# Changing a nanobody against a glyoxalase/bleomycin resistance protein/dioxygenase

The target, a glyoxalase/bleomycin resistance protein/dioxygenase: MAITFNHTIVAAKDRQVSAEFFTELFGLPDPQEFGPFLAVTLNHGVSLDYAQVGAGEDIPPQHYAFLVSEDEFDSIYGKIRDRGLQHWADPHGRHPGEINHNDGGRGVYFQDPSGHYLEIITRPYGG

The starting nanobody, numbered sequentially along its chain: QVQLVESGGGVVQTGDSLMLSCTVSGHLSNIYWEGWFRQTPRKQREFVAAILEAEGLPIYGNSVKGRFTVSRDNAKNMVYLRMNSLKPEDTAVYFCAVEFESGGEYYYRGENRYWGQGTQVTVSS

Backbone model:
Amino acid sequence: MAITFNHTIVAAKDRQVSAEFFTELFGLPDPQEFGPFLAVTLNHGVSLDYAQVGAGEDIPPQHYAFLVSEDEFDSIYGKIRDRGLQHWADPHGRHPGEINHNDGGRGVYFQDPSGHYLEIITRPYGG
Amino acid sequence: QVQLVESGGGVVQTGDSLMLSCTVSGHLSNIYWEGWFRQTPRKQREFVAAILEAEGLPIYGNSVKGRFTVSRDNAKNMVYLRMNSLKPEDTAVYFCAVEFESGGEYYYRGENRYWGQGTQVTVSS
């Protein structure tokens, strides 16, 4: 299969705050200015392009899920706990402070500074 | 071929408003974003504001949030920058810019970006 995900635009209230939140938590290089975006590069050259919306504009929450290794999960979740970030085992917020073990892996939900839901999982769902 | 021509620059006083215009002409298929950057001597070009074509979404640089507004007139192929509450630090050459989405096997994002010649804005104290 030759179809690959290349990039998405992530709306932000403050693009620097949101992009740095992501890179600090995920242990990635600092965000880079790229045209009108502040870009965070993932594996295989995939980019999250942070775009700062106008003052007072609503940002409909989106859901971004990331497949990570077990070691990366330990690192990210450790930072979530060390920083006291609210997190949940489920997408509806019914199991606060917990992780899940769906599909034989681990998963957790949390939010970025703009209200988007971020999720990390160690095994693909359904599989 | 794409041509970008800015107009509306000039000398204004601190606190004034000014509107810049950019005529975008030529082959305009697959625009990714269109907008404005600025440059002062001895500094890199700084992102000011742009409109994401598909979403119609205005987006802004860190230093101009809340004071500047970008807009577009599709019928006239024009992009505007309304600058309010101008400060001496807004003094710069303002460039209109457009980036097209990668349309061929030889392009990657960022390589299909075009610039106007720039228009000077000077804000007196």
């Amino acid at each position: 299969m030759a179809i690959t995900f290349n990039h998405t635009i992530v709306a932000a209230k403050d693009r620097q705050v949101s992009a740095e939140f992501f890179t600090e938590l995920f242990g990635l290089p600092d965000p880079q200015e790229f045209g009108p975006f502040l870009a965070v590069t993932l594996n295989h050259g995939v980019s999250l392009d942070y775009a700062q919306v106008g003052a007072g504009e609503d940002i409909p929450p989106q859901h971004y899920a990331f497949l990570v290794s077990e070691d990366e999960f330990d690192s990210i979740y450790g930072k979530i706990r060390d920083r006291g970030l609210q997190h949940w085992a489920d997408p509806h917020g019914r199991h606060p402070g917990e992780i899940n073990h769906n599909d034989g892996g681990r998963g957790v939900y949390f939010q970025d500074p703009s209200g988007h839901y971020l999720e990390i999982i160690t095994r693909p769902y359904g599989g | 071929q794409v041509q970008l021509v800015e107009s509306g620059g000039g000398v204004v006083q601190t606190g004034d408003s000014l509107m810049l215009s950019c005529t975008v002409s030529g082959h305009l298929s697959n625009i990714y974003w269109e907008g404005w950057f600025r440059q002062t001597p001895r500094k890199q070009r700084e992102f000011v504001a742009a409109i994401l074509e598909a979403e119609g979404l205005p987006i802004y640089g860190n230093s101009v949030k809340g004071r500047f507004t970008v807009s577009r007139d599709n019928a006239k192929n024009m992009v505007y920058l309304r600058m309010n509450s101008l400060k001496p630090e807004d003094t710069a050459v303002y460039f209109c810019a457009v980036e097209f989405e990668s349309g061929g096997e030889y392009y990657y994002r960022g390589e299909n970006r075009y610039w106007g010649q720039g228009t000077q804005v000077t804000v007196s104290s």

Every structure and binding effect described here comes from computer prediction rather than measurement.

## Step 1: Y32H+P58S+R113W

Q: The binder's Y32 rests against target I9 and F37. Its P58 grazes target Q52, V53 and G54, and its R113 grazes target F34 and G35. What would you expect from Y32H+P58S+R113W?

A: Expect much weaker binding, so the starting design remains the baseline. The variant cannot be placed reliably on the target. Histidine may cover the nonpolar I9 and F37 less well than tyrosine, but any of the three changes could be responsible.

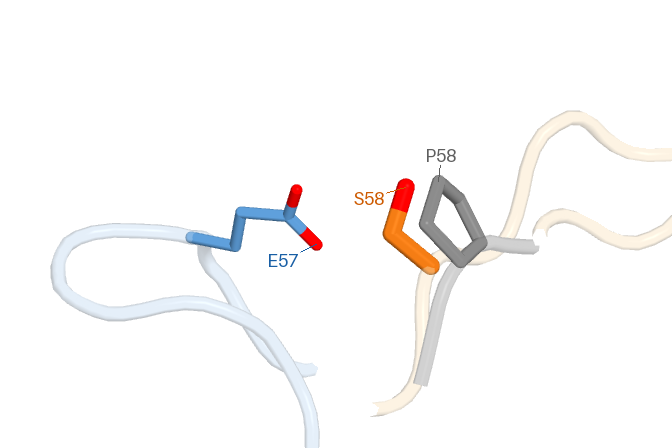
P58S near target E57, with the old side chain in gray, the new one in orange and the target in blue. Each close-up shows one of several predicted models, with close polar atoms joined by dashes; the description keeps to bonds found in a majority of the models.

## Step 2: L57S+Y108F

Q: The binder's L57 leans on target V53, while its Y108 only brushes target N6. Is L57S+Y108F a weaker or stronger partner?

A: Far weaker, the prediction says. Neither new residue keeps a lasting contact, although binder N62 gains a hydrogen bond to target Q52. Small, polar serine probably cannot replace leucine's hydrophobic contact with V53.

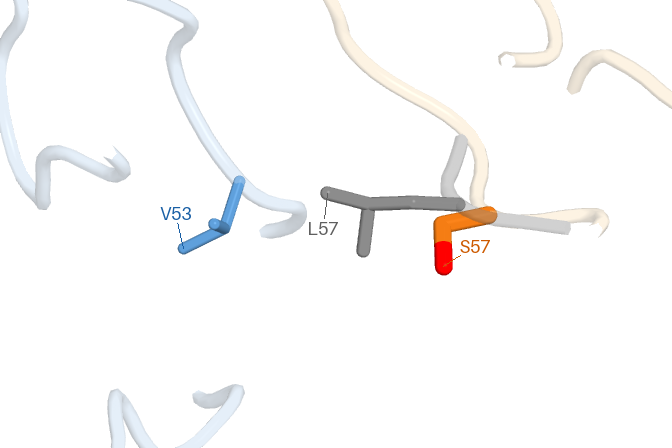
L57S beside target V53.

## Step 3: L52G+R109Y

Q: Binder L52 sits against target I9 and F37. Binder R109 lies against target H7 and F34, hydrogen-bonds to S47 and forms a salt bridge with D49. Up, down or flat: how does L52G+R109Y affect binding?

A: Sharply down, as modelled. G52 only skims I9, and Y109 has no stable partner. Binder Y32 picks up H7, F34 and a hydrogen bond to D49, but that apparently cannot make up for losing both a hydrophobic side chain and a charge pair.

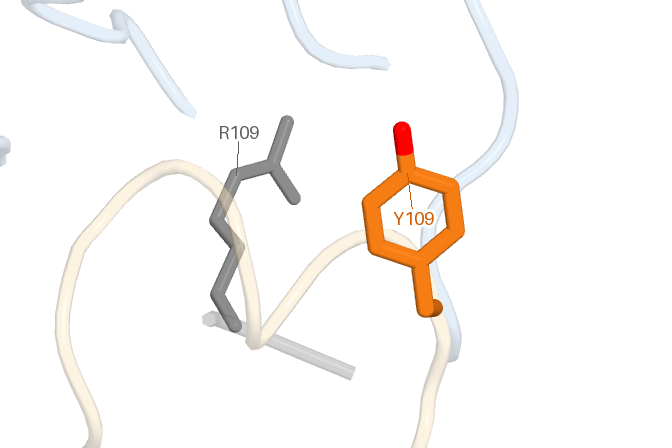
R109Y with the old binder laid onto the new pose and no target residue close enough to draw.

## Step 4: L52Y+R109K

Q: L52Y+R109K puts a ring where binder L52 meets target I9 and F37, and keeps a positive charge where binder R109 pairs with target D49. What would you expect?

A: Expect a large loss of binding. No dependable arrangement of the complex emerges. Tyrosine may be too bulky, and lysine lacks arginine's flat, hydrogen-bonding guanidinium group, but the two effects cannot be separated.

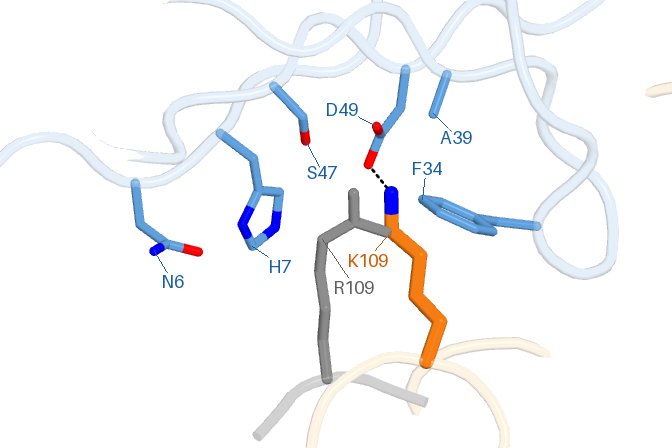
R109K among target N6, H7, F34, A39, S47 and D49.

## Step 5: L52I+Y108V

Q: Binder L52 contacts target I9 and F37, and binder Y108 just reaches target N6. Does L52I+Y108V make a weaker or stronger partner?

A: Apparently neither: predicted binding is about the same, and the baseline stays. I52 holds both I9 and F37, probably because isoleucine matches leucine in size and hydrophobicity. V108 loses touch with N6, suggesting that this contact matters little and that L57S was the likelier cause in step 2.

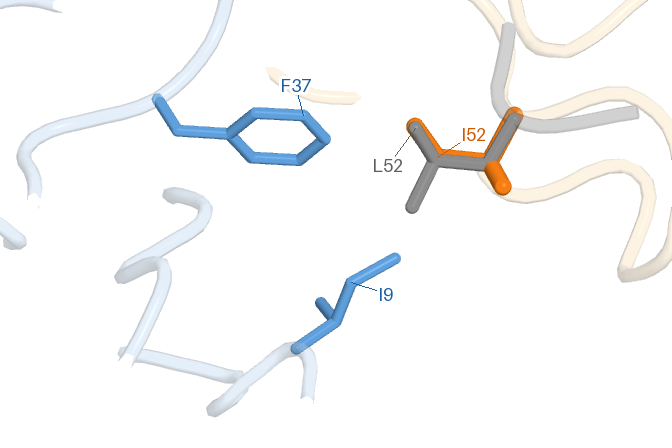
L52I beside target I9 and F37.

## Step 6: L52M+R113Q

Q: L52M+R113Q replaces the binder's leucine against target I9 and F37, and its arginine at the fringe of target F34 and G35. Does binding go up, down or stay flat?

A: Down, by prediction. M52 keeps F37 but loses I9, and Q113 makes no consistent contact. Unbranched, flexible methionine may fill this spot less snugly than leucine, though R113Q could contribute too.

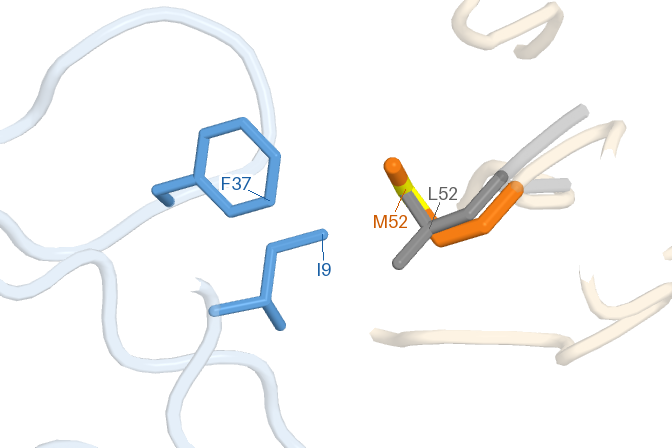
L52M beside target I9 and F37.

## Step 7: L52F+L57R+Y108F

Q: On the binder, L52 covers target I9 and F37, L57 meets target V53, and Y108 brushes target N6. What should we expect from L52F+L57R+Y108F?

A: Expect far weaker binding. The modelled complex is too uncertain to show new contacts. Phenylalanine may crowd the space leucine fills, and charged arginine seems a poor match for nonpolar V53.

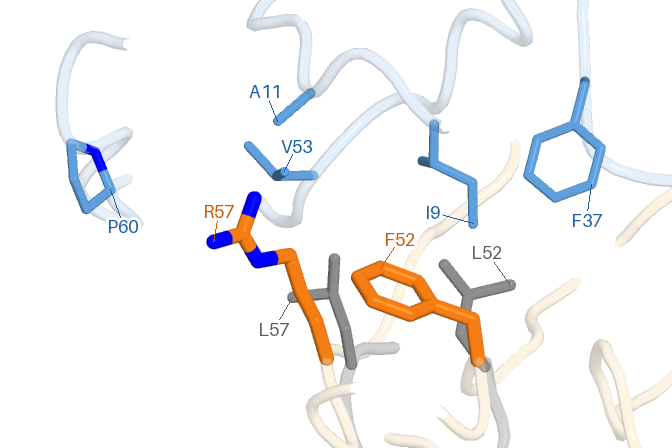
L52F+L57R with target I9, A11, F37, V53 and P60.

## Step 8: L52W+G110S

Q: Binder L52 nestles against target I9 and F37, while binder G110 lightly touches target F34. Is L52W+G110S a weaker or stronger partner?

A: Much weaker, it appears from the prediction. W52 reaches I9 but loses F37, while S110 keeps the faint F34 contact. The large tryptophan ring probably cannot settle against both target residues at once.

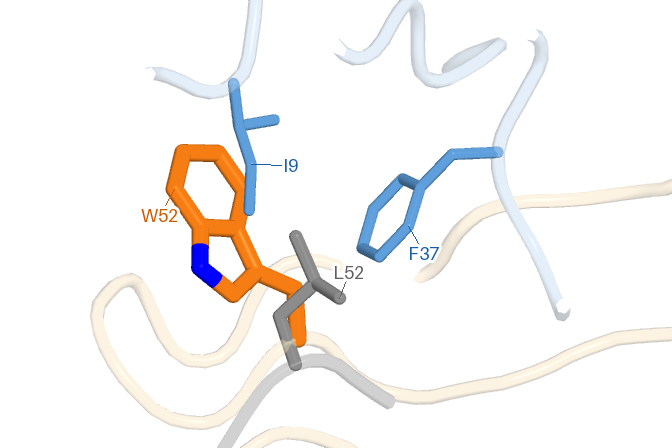
L52W with target I9 and F37.

## Step 9: A50S+L57I

Q: The binder's A50 grazes target P36, and its L57 rests on target V53. Up, down or flat for A50S+L57I?

A: Down, in computed binding. S50 still grazes P36, but I57 now scarcely reaches V53. Isoleucine branches closer to the backbone than leucine, which may put its bulk in the wrong place here. The added hydroxyl at position 50 could also carry a cost.

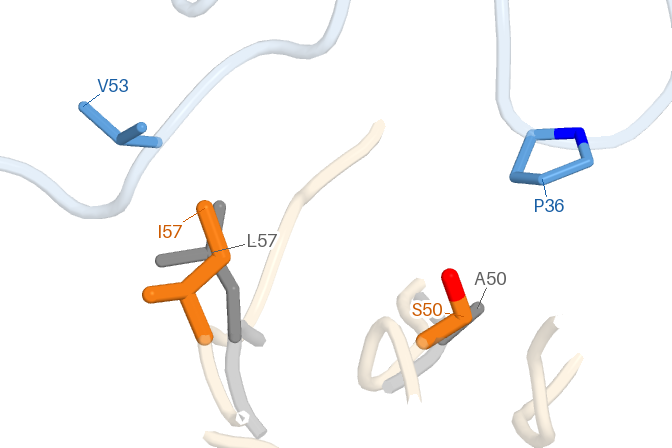
A50S+L57I with target P36 and V53.

## Step 10: W33F+A50F+G110N

Q: Binder W33 presses against target P36, which binder A50 also skims, and binder G110 just meets target F34. What would you expect if W33F+A50F+G110N were applied?

A: Expect much weaker binding. The binder finds no convincing placement. Shrinking one side chain beside P36 while greatly enlarging another may spoil the fit around the proline, and replacing glycine could strain the CDR3 loop.

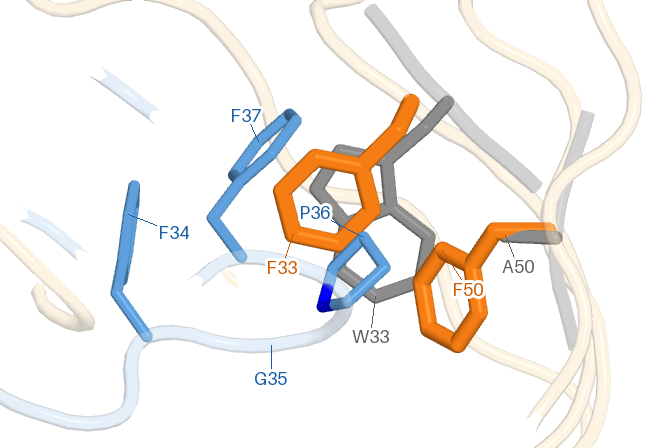
W33F+A50F with target F34, G35, P36 and F37.

## Step 11: W33F+L52P

Q: W33F+L52P alters the binder's ring against target P36 and its leucine against target I9 and F37. Is the result a weaker or stronger partner?

A: Weaker by a wide margin, as predicted here, with no trustworthy geometry to inspect. Proline has less reach than leucine and restricts the backbone, so it may distort CDR2. The share due to W33F is unknown.

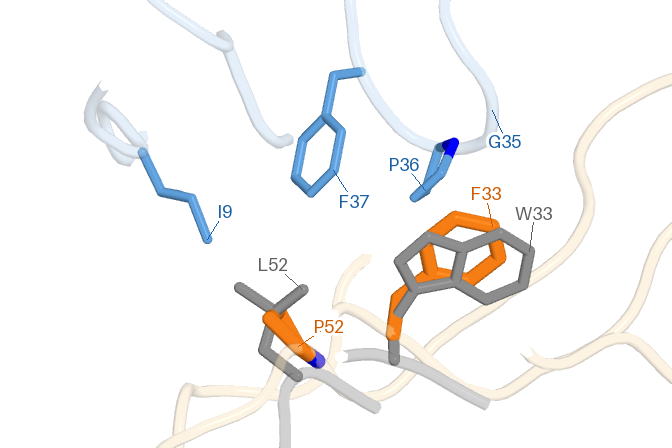
W33F+L52P with target I9, G35, P36 and F37.

## Step 12: Y32L+L52F

Q: Binder Y32 and L52 both lie against target I9 and F37. Y32L+L52F swaps which position carries a ring and which a leucine. Up, down or flat?

A: Steeply down, in the prediction, and the binder's position becomes uncertain. Both new residues are hydrophobic, so this patch seems to care about shape as well as greasiness.

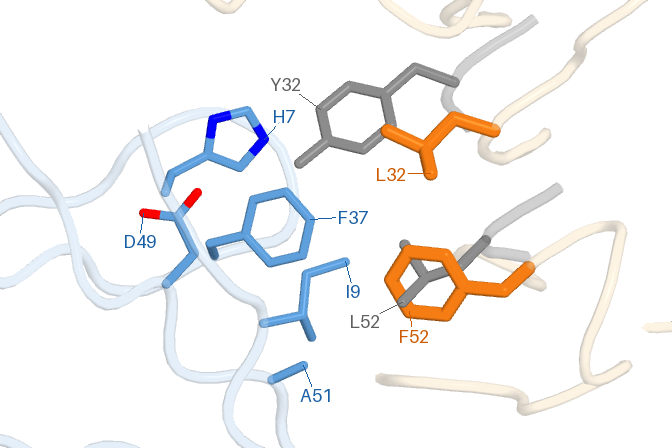
Y32L+L52F with target H7, I9, F37, D49 and A51.

## Step 13: E101R+Y106E

Q: E101 and Y106, in the binder's CDR3, have no lasting contact with the target. What would you expect from E101R+Y106E?

A: Expect stronger binding, probably. Both changes are carried forward into a new baseline. Neither new residue engages the target, so contacts do not explain the gain. An effect on the loop's shape is one possibility.

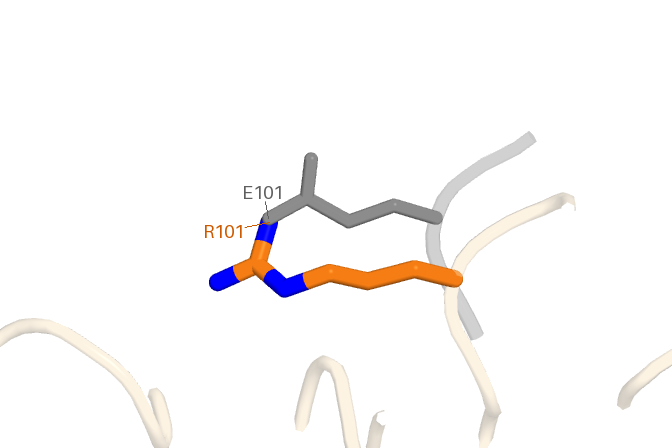
E101R, with no target residue close enough to draw.

## Step 14: Y32F+W33E+P58Y

Q: In the new baseline, binder Y32 meets target F37, binder W33 meets target P36, and binder P58 skims target Q52, V53 and G54. Is Y32F+W33E+P58Y a weaker or stronger partner?

A: Far weaker, as computed. F32 contacts target I9 and F37, E33 still meets P36, and Y58 brushes the same stretch plus target E57. Elsewhere, binder L57 loses V53 and binder G61 loses its backbone hydrogen bond to Q52. Binder N62 switches its hydrogen bond from target R15 to Q52, and binder E55 reaches I9. The interface seems to shift, perhaps because charged glutamate is a poor substitute for a broad ring against proline.

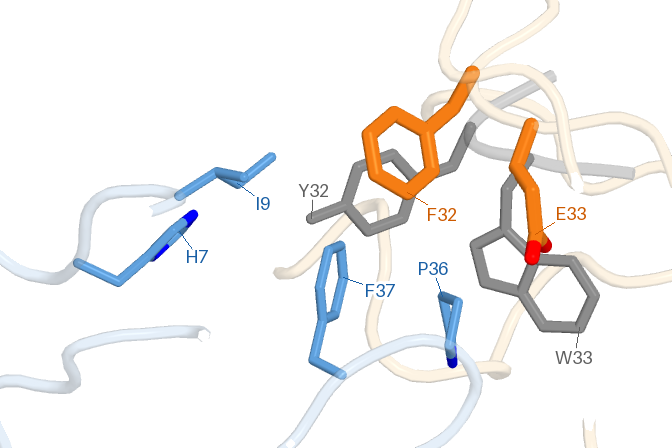
Y32F+W33E with target H7, I9, P36 and F37.

## Step 15: Y32K+L52Y+P58Y

Q: Binder Y32 and L52 share target F37, L52 also reaches target I9, and binder P58 grazes target Q52 through G54. Does Y32K+L52Y+P58Y send binding up, down or neither?

A: Far down, the prediction suggests, and the contacts cannot be read reliably. A charge and a bulkier ring beside the same nonpolar patch are plausible causes.

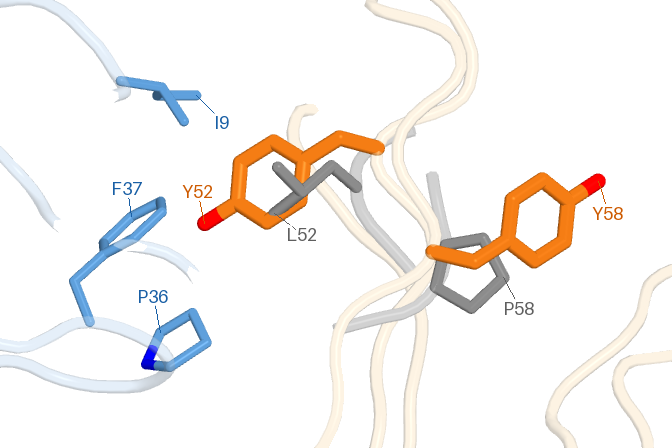
L52Y+P58Y with target I9, P36 and F37.

## Step 16: E34S+G103E+R109P

Q: Binder E34 and G103 have no regular target partners, and in this baseline binder R109 holds only target F34. What would you expect from E34S+G103E+R109P?

A: Expect weaker binding, likely. P109 still lies against F34, and S34 and E103 remain unengaged, but binder L57 loses target V53. That loss in another loop hints that the changes alter how the binder sits.

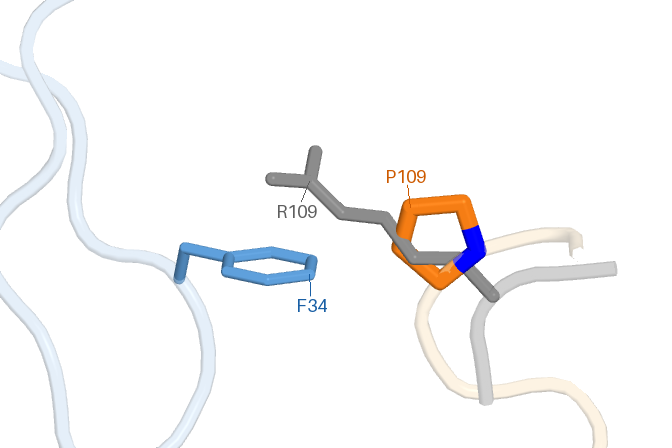
R109P beside target F34.

## Step 17: L28I+S29D+G56D

Q: The binder's L28 and S29 in CDR1 and G56 in CDR2 make no sustained target contact. Is L28I+S29D+G56D a weaker or stronger partner?

A: Stronger, it appears from the prediction, and all three changes join the baseline. None of the new residues holds on to the target, and binder K65 even loses its hydrogen bond to the backbone of target K13. The contacts leave this gain unexplained.

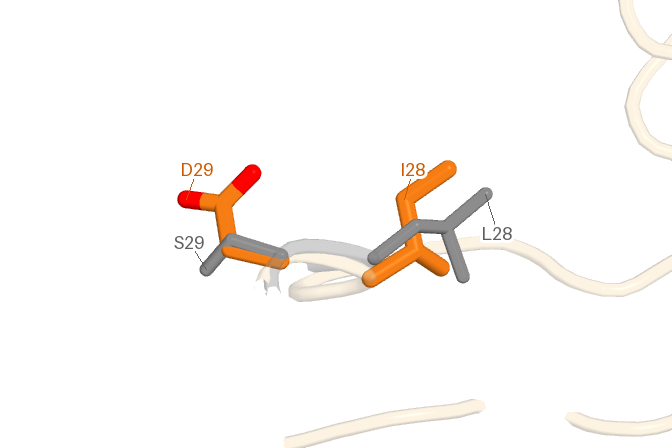
L28I+S29D, with no target residue near enough to show.

## Step 18: I59Y+R109K+R113T

Q: Binder I59 sits among target P36, F37, A51 and Q52. Binder R109 now meets target H7 and F34 and forms the salt bridge with D49, while binder R113 brushes target F34 and G35. Up, down or flat for I59Y+R109K+R113T?

A: Down, with a large predicted loss, so the baseline stands. No reliable placement emerges. Tyrosine may overfill the space around position 59. R109K also appeared in step 4's large loss, but neither step isolates it.

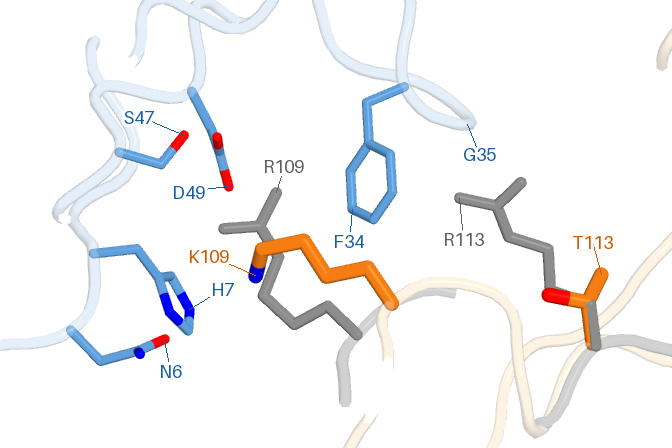
R109K+R113T, with the variant laid onto the earlier design's pose, among target N6, H7, F34, G35, S47 and D49.

## The resulting design

The best design overall is the starting nanobody with L28I+S29D+G56D+E101R+Y106E, from steps 13 and 17. It is predicted to bind better than the start, and its modelled interface is moderately confident.

Its sequence: QVQLVESGGGVVQTGDSLMLSCTVSGHIDNIYWEGWFRQTPRKQREFVAAILEAEDLPIYGNSVKGRFTVSRDNAKNMVYLRMNSLKPEDTAVYFCAVEFRSGGEEYYRGENRYWGQGTQVTVSS

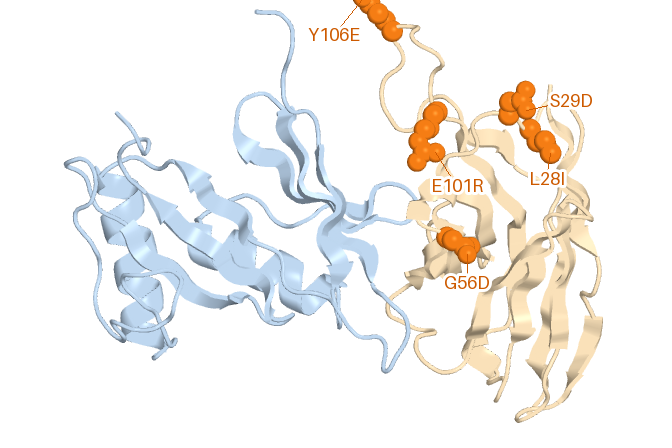
The whole final complex, with the target in pale blue, the binder in pale orange and side chains that differ from the start as orange spheres.

## What this target wants from a binder

The predictions favor a closely fitted hydrophobic surface over target I9, P36 and F37. On the binder, that means aromatic Y32 against target F37, the broad ring of W33 against P36, and compact I59 among target P36, F37, A51 and Q52. Binder position 52 appears to need a medium-sized, branched side chain, leucine or isoleucine, that spans I9 and F37. At binder position 57, leucine seems the best match tried for target V53.

Polar contacts surround this center. The favored design keeps binder R109 against target H7 and F34 and paired with D49. In the binder's framework, Y60 and G61 make backbone hydrogen bonds to target Q52, and N62 bonds to target R15 and Q16. The binder's own F37 and F47 add contacts with target G35 and P36. These framework positions were never varied, so their importance is inferred from the structure alone.

The predictions argue against rings, glycine, proline or methionine at binder position 52, polar or charged residues facing the hydrophobic patches, extra bulk at 50 or 59, and replacing R109. Every step combines changes, so each of these lessons is an inference. Both predicted gains come from loop positions without lasting target contacts, which favors preserving the contact residues and exploring the loops around them.